Design review of an antibody Fv against a Flavobacteriaceae cupin

The binder covers a patch of strands and adjoining loops on a cupin type-2 domain-containing protein from Flavobacteriaceae, a surface that mixes hydrophobic side chains with charges of both signs. All structures and outcomes described here come from computation, and no affinity has been measured.

Target sequence, possibly one domain of the protein: MYQINDTIKNQAFNKLQVSKLNDGPAETLLISLEKDATFPEHTAPRDAQIIVLEGEINFHINSEVYPIKTHQDFKFPKDIPHWVKAMENSKFLIIR

Starting Fv: VH: DVQLQESGPSLVKPSQTLSLTCSVTGDSDDDDNLSWIRKFPGNRLEYMGFVINSIITYYNPSLKSRISITRDTSKNQYYLDLNSVTTEDTATYYCANQNLEYWGQGTLVTVSA VL: DIVLTQSPATLSVTPGNSVSLSCRASQSVRNRLHWYQQKSHESPRLLIKYASTLESGIPSRFSGSGSGTDFTLSINSVETEDFGMYFCQQDKKYPLTFGGGTKLEIK

Predicted starting complex, target first:
Amino acid sequence: MYQINDTIKNQAFNKLQVSKLNDGPAETLLISLEKDATFPEHTAPRDAQIIVLEGEINFHINSEVYPIKTHQDFKFPKDIPHWVKAMENSKFLIIR
Amino acid sequence: DVQLQESGPSLVKPSQTLSLTCSVTGDSDDDDNLSWIRKFPGNRLEYMGFVINSIITYYNPSLKSRISITRDTSKNQYYLDLNSVTTEDTATYYCANQNLEYWGQGTLVTVSA
Amino acid sequence: DIVLTQSPATLSVTPGNSVSLSCRASQSVRNRLHWYQQKSHESPRLLIKYASTLESGIPSRFSGSGSGTDFTLSINSVETEDFGMYFCQQDKKYPLTFGGGTKLEIK
Repeated sequence: MYQINDTIKNQAFNKLQVSKLNDGPAETLLISLEKDATFPEHTAPRDAQIIVLEGEINFHINSEVYPIKTHQDFKFPKDIPHWVKAMENSKFLIIR
Repeated sequence: DVQLQESGPSLVKPSQTLSLTCSVTGDSDDDDNLSWIRKFPGNRLEYMGFVINSIITYYNPSLKSRISITRDTSKNQYYLDLNSVTTEDTATYYCANQNLEYWGQGTLVTVSA
Repeated sequence: DIVLTQSPATLSVTPGNSVSLSCRASQSVRNRLHWYQQKSHESPRLLIKYASTLESGIPSRFSGSGSGTDFTLSINSVETEDFGMYFCQQDKKYPLTFGGGTKLEIK
């Protein structure tokens, strides 16, 4: 049975919110990050890709900052500490 | 309405692992998340960390080598493990949602020989 | 870590009078400062979020003000149910931190 899913549309901006959209061979996470909120430092268990659906985030890794805007993507390696700050209300995917 | 309840031993000996459970009941569990906070004697509160989606964790750097926050994959229960405790870990331990909007009642854990 | 310094440590007040509680941050937290009440034998209860926004269900005699580094919680006409501990908390930067608390007690 195929179904349309509205999770991306409906996930609210309230500090840091996370949903799992897909849990197969690859994992897809939806992040909603309120303006000025932080996704604190952590590592990924596999190489990962960020895709920004709306807004703008600053991605911090190895003391460098990468501003990623709507419809841009960014790849980063597993096991390297990173964190994110939202410069405006932002929704982005993490695929890994 | 969501209800949070901490449970576990009230007395732990130094050098042991402190293990607590947070049980979640109520109407909504769509936020797969939980935070742990503790309150020391003298009213000092310390944010310990969170788990989101069973796999995204944050730990306060002051506890990073000793703390683990996990979730039962059958859901609605979360765990705090704090290794190698000392008397300085005596505190009331609270679970709360990740955004600290609603808290459990707290459980006092005393670390004593 | 961002240090939150609350003053006074203890505030004695007669019910019906108004009070102000101070929280000062060691660096700017902009508006990401929240206030909690904790009565004896209870869990913390969110009162004010984002410096000045009253949480649903909290009496209008509570109000918050400030931004940056200096914040105030005000209670108009204190009621007997208001006695207890008050904490400020910031979420601008991890780890999240709390102030040392102000005890509001009956005079």

Numbering runs sequentially along each chain rather than by an antibody scheme. At the start, heavy-chain CDR-H2 lies over target Leu16, Val18, Phe39 and Pro40, while CDR-H3 reaches target Asn14 and Lys15. The light chain meets target Lys15, Glu34, Asp36, Ala37 and Pro40. Each candidate is built on the incumbent, the best design so far, and compared with it.

The first candidate carries heavy-chain Y58F and N99D with light-chain Y94R, and its predicted affinity worsens. Heavy-chain Tyr58 and light-chain Tyr94 both rest against target Pro40, and heavy-chain Asn99 hydrogen-bonds to the backbone of target Asn14 and lies along Lys15. None of these contacts persists, and the new arginine only brushes target Glu41, His42 and Thr43. The whole pose shifts, so the loss cannot be assigned to one replacement.

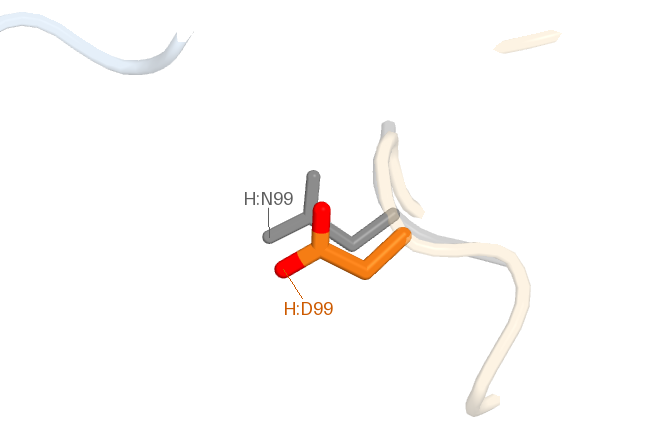
Heavy-chain N99D with the old binder laid onto the new pose, the old side chain gray and the new one orange; target residues, blue in the close-ups, are too distant to be drawn here. These views use one predicted model apiece and draw its polar contacts as dashes; only those that persist from model to model count as bonds in the text.

For heavy-chain F50L and T57G with light-chain Y94M, the prediction is a large setback. Heavy-chain Phe50 and light-chain Tyr94 both contact target Pro40, whereas heavy-chain Thr57 has no lasting partner. The candidate cannot be placed reliably on the target. Aromatic faces suit a proline ring, so removing them may be the cause, though glycine could also loosen the loop.

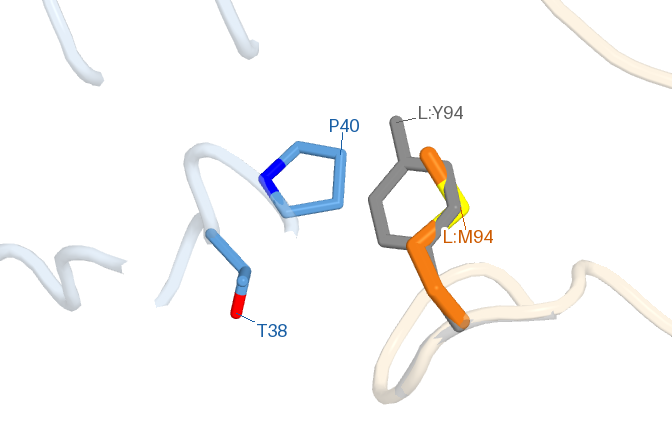
Light-chain Y94M near target Thr38 and Pro40, with the candidate laid onto the earlier pose.

If heavy-chain I52V and N53A are tested with light-chain N31S, the candidate is expected to come out ahead of the incumbent. Valine keeps the isoleucine's contact with target Val18 but gives up Leu16. Alanine, like the asparagine before it, only skims the target, and light-chain position 31 has no steady contact either way. Elsewhere, heavy-chain Ile56 gains target His42 and light-chain His34 hydrogen-bonds to target Lys15. Smaller side chains may let CDR-H2 settle better, but their effects are not separated. All three replacements carry forward.

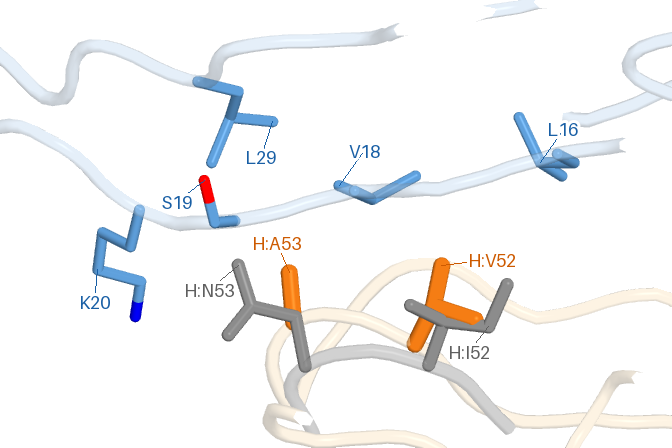
Heavy-chain I52V and N53A beside target Leu16, Val18, Ser19, Lys20 and Leu29.

With heavy-chain T57Y and light-chain Y50D in place, modelled binding is far weaker than the incumbent's. Light-chain Tyr50 lies against target Glu34 and hydrogen-bonds to it; aspartate instead puts a negative charge beside that carboxylate. Repulsion is a plausible cause. The new heavy-chain tyrosine only grazes target His42, but it may share the blame, since neighbouring Ile56 loses its contact there.

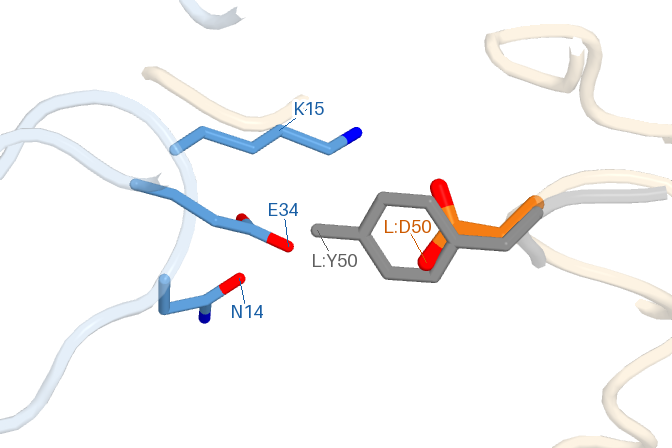
Light-chain Y50D with target Asn14, Lys15 and Glu34.

On heavy-chain F50I alone, predicted binding goes down. Isoleucine does not maintain the phenylalanine's contact with target Pro40. The light chain also loses the His34 hydrogen bond to target Lys15 and the Tyr50 packing against target Glu34, and new heavy-chain contacts with target Leu16, Val18 and Lys20 do not compensate. Together with the earlier leucine, this suggests that the position needs the reach and flat face of a ring.

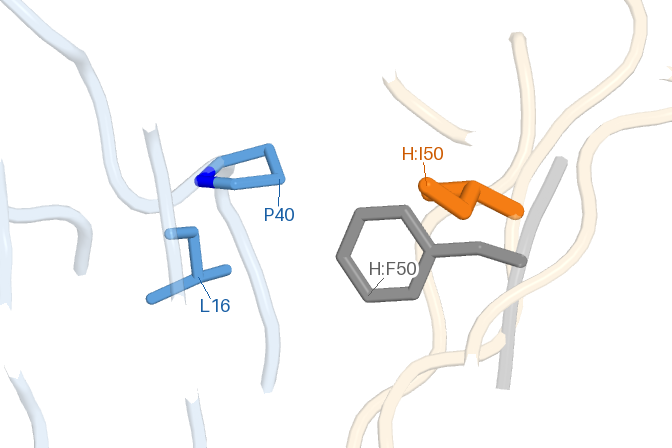
Heavy-chain F50I with target Leu16 and Pro40.

Heavy-chain I55D comes next, and predicted affinity improves. The isoleucine sits at the fringe of target Glu27 and Arg96, and the aspartate has no steady contact, so no direct interaction explains the gain. Nearby, heavy-chain Phe50 picks up target Leu16, and heavy-chain Ala53 settles against target Val18 and Ser19. A polar residue may suit this charged edge and help the loop seat itself. The replacement joins the incumbent.

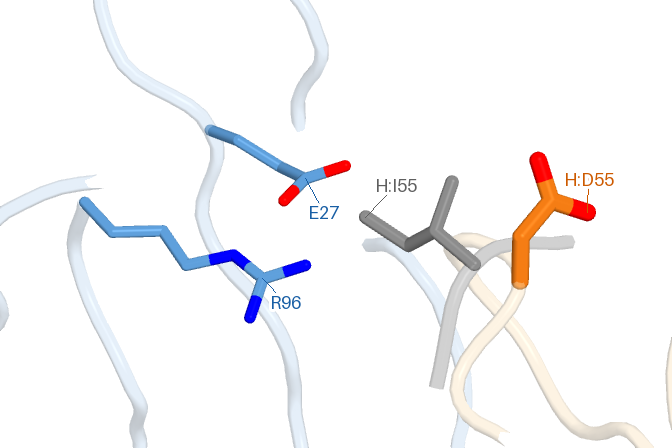
Heavy-chain I55D near target Glu27 and Arg96.

Light-chain Y50W amounts to a predicted setback. Tryptophan keeps both the hydrogen bond and the packing that tyrosine makes with target Glu34. The losses lie elsewhere in the light chain: Arg32 drops its salt bridge to Glu34, and Tyr94 leaves target Thr38. The larger ring may disturb its surroundings even while satisfying the same partner.

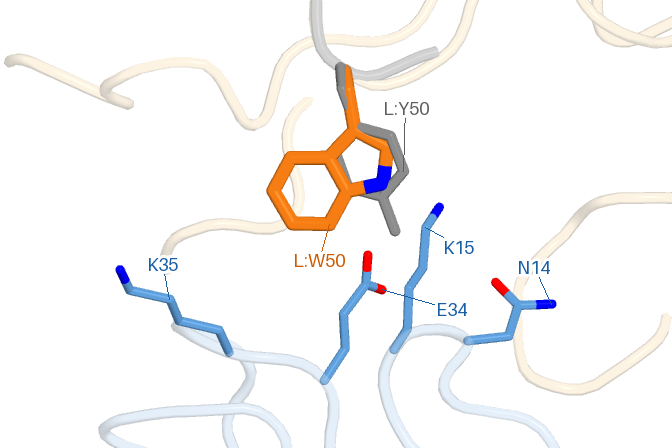
Light-chain Y50W among target Asn14, Lys15, Glu34 and Lys35.

A candidate with heavy-chain S54N and N99W and light-chain H34E is expected to finish far behind the incumbent. Heavy-chain Ser54 hydrogen-bonds to target Glu27 and Arg96 and touches Leu29; asparagine gives these up and only brushes Lys20. Tryptophan retains the contacts with target Lys15 and the Leu16 backbone but loses the bond to the Asn14 backbone. The glutamate turns a hydrogen bond with target Lys15 into a salt bridge, and heavy-chain Asp55 now pairs with target Arg96, though close to the like-charged Glu27. Meanwhile heavy-chain Phe50 loses target Leu16, and Ala53 moves off target Val18 and Ser19. The new charge pairs apparently cannot offset the poorer fit.

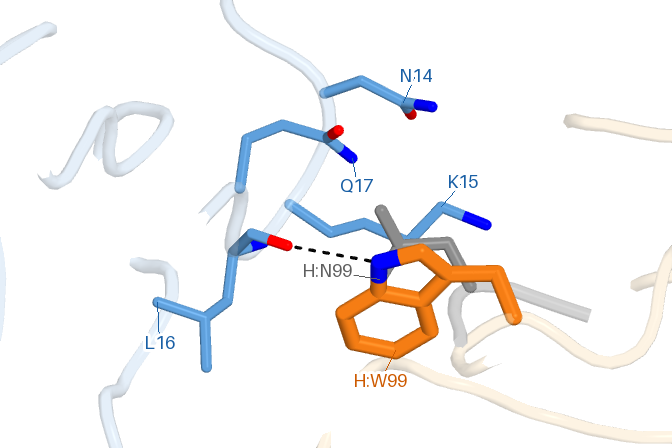
Heavy-chain N99W with target Asn14, Lys15, Leu16 and Gln17.

With heavy-chain V52W, computed binding is much weaker than the incumbent's. Valine touches target Val18, while tryptophan spreads across Leu16, Gln17 and Val18. That wider footprint comes at the expense of heavy-chain Phe50 on target Leu16 and heavy-chain Ala53 on target Val18 and Ser19. The indole probably props the loop away from a strand that accommodates valine or isoleucine.

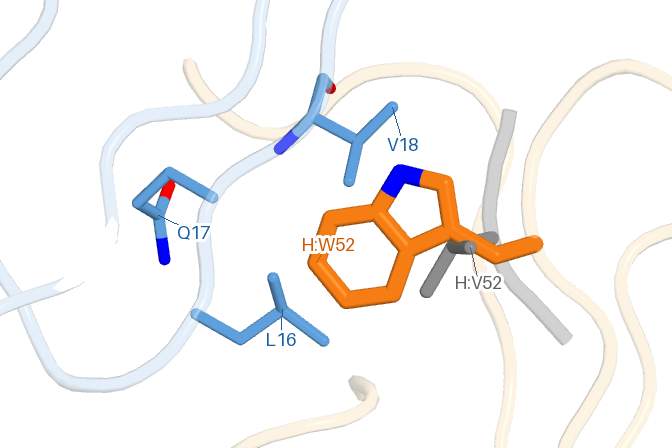
Heavy-chain V52W against target Leu16, Gln17 and Val18.

For light-chain R32Y, predicted binding falls. The arginine forms a salt bridge with target Glu34, hydrogen-bonds to the Lys35 backbone and lies across Asp36 and Ala37. Tyrosine keeps the Lys35 and Asp36 contacts but loses Glu34 and Ala37. Packing by light-chain Tyr50 on target Glu34, light-chain Tyr94 on target Thr38 and heavy-chain Phe50 on target Leu16 also lapses, so the cost may involve fit as well as charge.

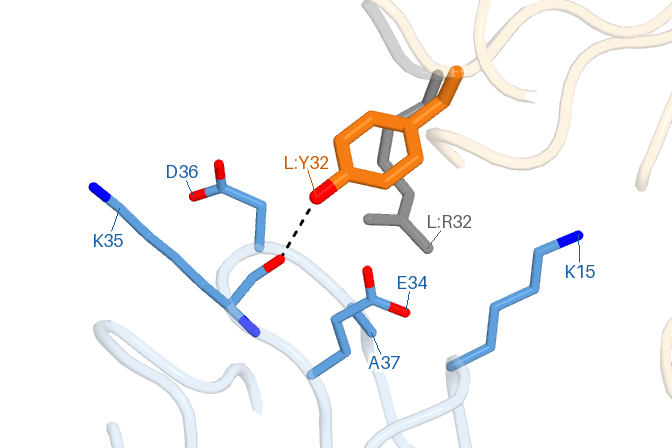
Light-chain R32Y with target Lys15 and the stretch from Glu34 to Ala37.

Pairing light-chain R32M with Y94F worsens predicted affinity. Of the arginine's partners, methionine retains only target Asp36. Phenylalanine stays on target Pro40 but lacks the tyrosine's contact with Thr38, and heavy-chain Phe50 again leaves target Leu16. Both replacements cover less of the target, and either could be responsible.

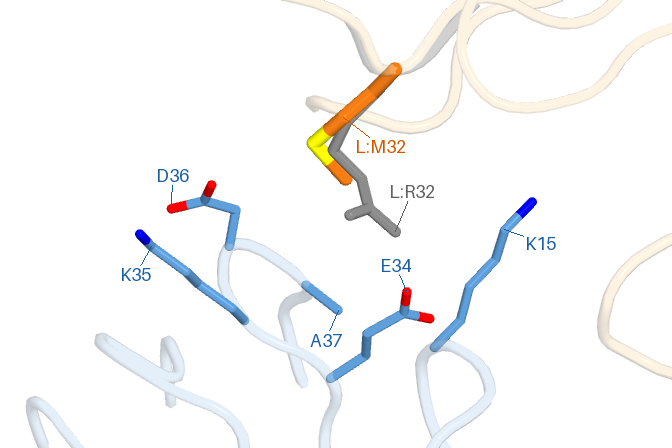
Light-chain R32M with target Lys15, Glu34, Lys35, Asp36 and Ala37.

Heavy-chain T57E with Y58M is a large setback in the prediction. In the incumbent, the threonine grazes target His42 and the tyrosine contacts Pro40. No dependable pose emerges for the candidate, so there are no new contacts to interpret. Losing the ring may matter, as may adding an acid in the vicinity of target Glu41.

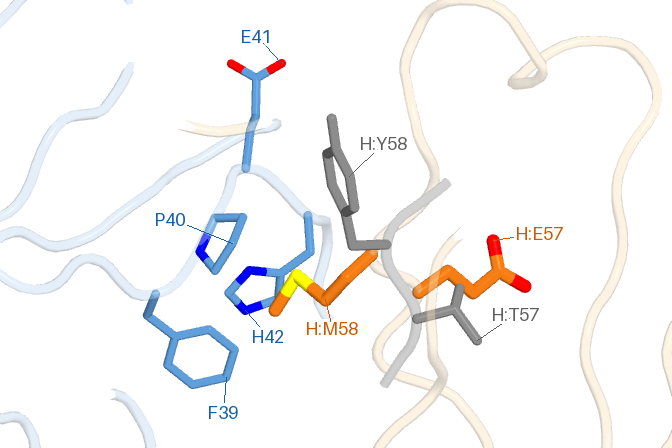
Heavy-chain T57E and Y58M near target Phe39, Pro40, Glu41 and His42.

Heavy-chain S54G with Q98V should, by the model, come out ahead of the incumbent. Glycine surrenders the serine's contacts with target Glu27 and Leu29 but bonds to Arg96 through its backbone. Valine, like the glutamine, only skims target Leu16, and heavy-chain Asn33 gains contact with target Val18. In the light chain, Arg32 loses its salt bridge to target Glu34, Tyr50 its packing on Glu34, and Asp91 its packing on target Lys15. The contacts do not clearly explain the gain, although glycine may ease the CDR-H2 turn. Both replacements are kept.

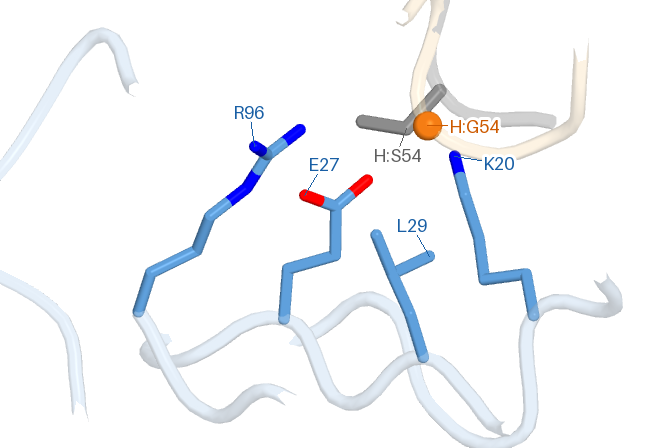
Heavy-chain S54G with target Lys20, Glu27, Leu29 and Arg96.

With light-chain R30G and R32F in place, predicted binding is about the same as the incumbent's. Both arginines now form salt bridges with target Asp36, and both bridges disappear. Glycine also removes a positive charge near target Lys85, though light-chain Lys92 moves near it. Phenylalanine still covers target Asp36 and Ala37, unlike the earlier tyrosine and methionine, which missed Ala37. Coverage may therefore matter as much as charge, but the incumbent has changed since those comparisons. Neither replacement is adopted.

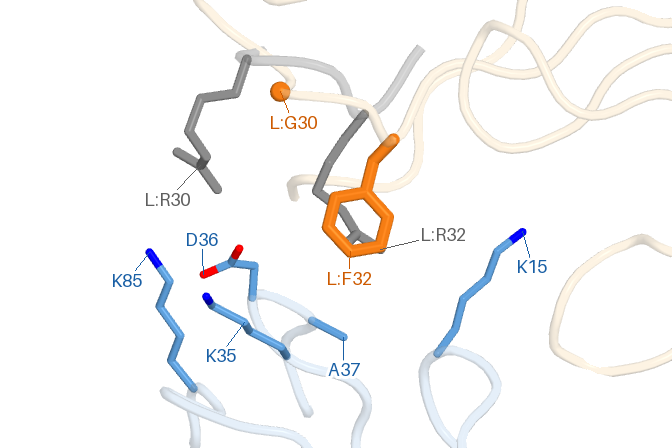
Light-chain R30G and R32F with target Lys15, Lys35, Asp36, Ala37 and Lys85.

For heavy-chain Y58M and N99D with light-chain Y50H, computed binding drops. Methionine preserves contact with target Pro40, so a ring is not strictly needed to reach it. Aspartate stays engaged with target Asn14 and Lys15 but lacks the asparagine's bond to the Leu16 backbone, perhaps because its side chain cannot donate a hydrogen bond. Histidine keeps the bond to target Glu34 but loses the tyrosine's packing on Lys15, and light-chain His34 loses its hydrogen bond to that lysine. No single cause is isolated.

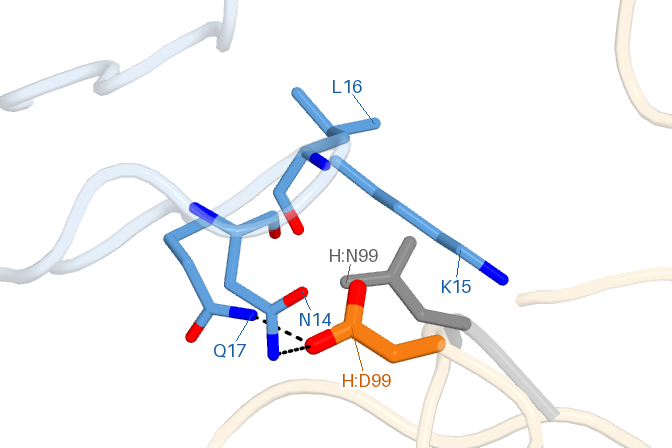
Heavy-chain N99D with target Asn14, Lys15, Leu16 and Gln17.

Heavy-chain Y58W with light-chain R30K leaves predicted affinity about level. Tryptophan takes over the contact with target Pro40. Lysine loses the arginine's salt bridge to target Asp36 while remaining near the like-charged Lys85. The larger ring appears tolerated and the bridge dispensable, unless opposing effects cancel. The incumbent stays.

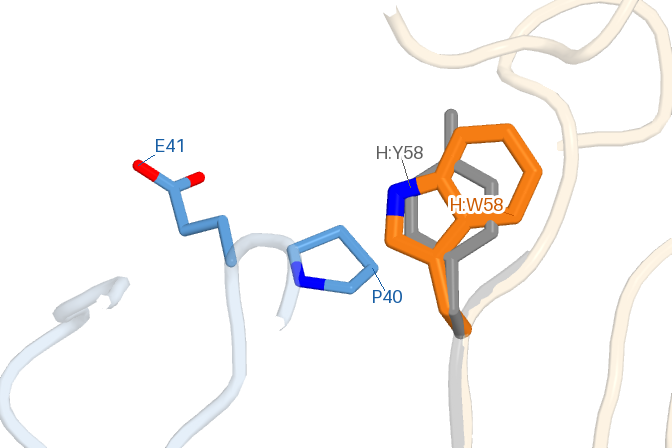
Heavy-chain Y58W beside target Pro40 and Glu41.

The best design overall carries heavy-chain I52V, N53A, S54G, I55D and Q98V with light-chain N31S. It is predicted to bind far better than the start, and its interface is modelled with confidence.

Final Fv: VH: DVQLQESGPSLVKPSQTLSLTCSVTGDSDDDDNLSWIRKFPGNRLEYMGFVVAGDITYYNPSLKSRISITRDTSKNQYYLDLNSVTTEDTATYYCANVNLEYWGQGTLVTVSA VL: DIVLTQSPATLSVTPGNSVSLSCRASQSVRSRLHWYQQKSHESPRLLIKYASTLESGIPSRFSGSGSGTDFTLSINSVETEDFGMYFCQQDKKYPLTFGGGTKLEIK

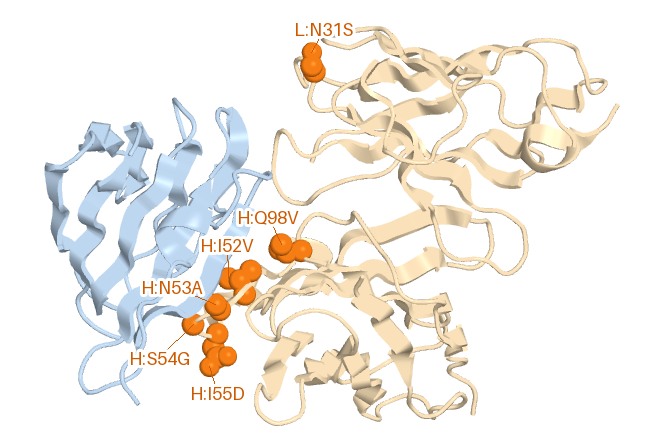
The final complex, with the target pale blue, the binder pale orange and side chains that differ from the start as orange spheres.

For this target, the predictions favor aromatic residues around Pro40: phenylalanine at heavy-chain 50, tyrosine or tryptophan at heavy-chain 58, and tyrosine at light-chain 94. Over target Val18 and Ser19 and toward Arg96, they favor a compact CDR-H2, with heavy-chain Val52, Ala53, Gly54 and Asp55, followed by Ile56 against target Phe39 and His42. Of these, only the aspartate's benefit is shown in isolation.

Target Asn14, Lys15 and Leu16 appear best served by polar partners, with heavy-chain Asn99 bonding to the backbone, heavy-chain Glu101 to Asn14, and light-chain His34 and Asp91 to the lysine. Tyrosine is preferred at light-chain 50, between target Lys15 and Glu34. Light-chain 32 does best when it covers target Asp36 and Ala37, while light-chain 30 seems permissive.

The predictions argue against bulk at heavy-chain 52, a branched aliphatic residue at heavy-chain 50, and an acid or tryptophan at light-chain 50. Every candidate that replaces heavy-chain Thr57 fares much worse, though always alongside other changes. Across the interface, a new contact or salt bridge seems to be worth little if it unseats its neighbours.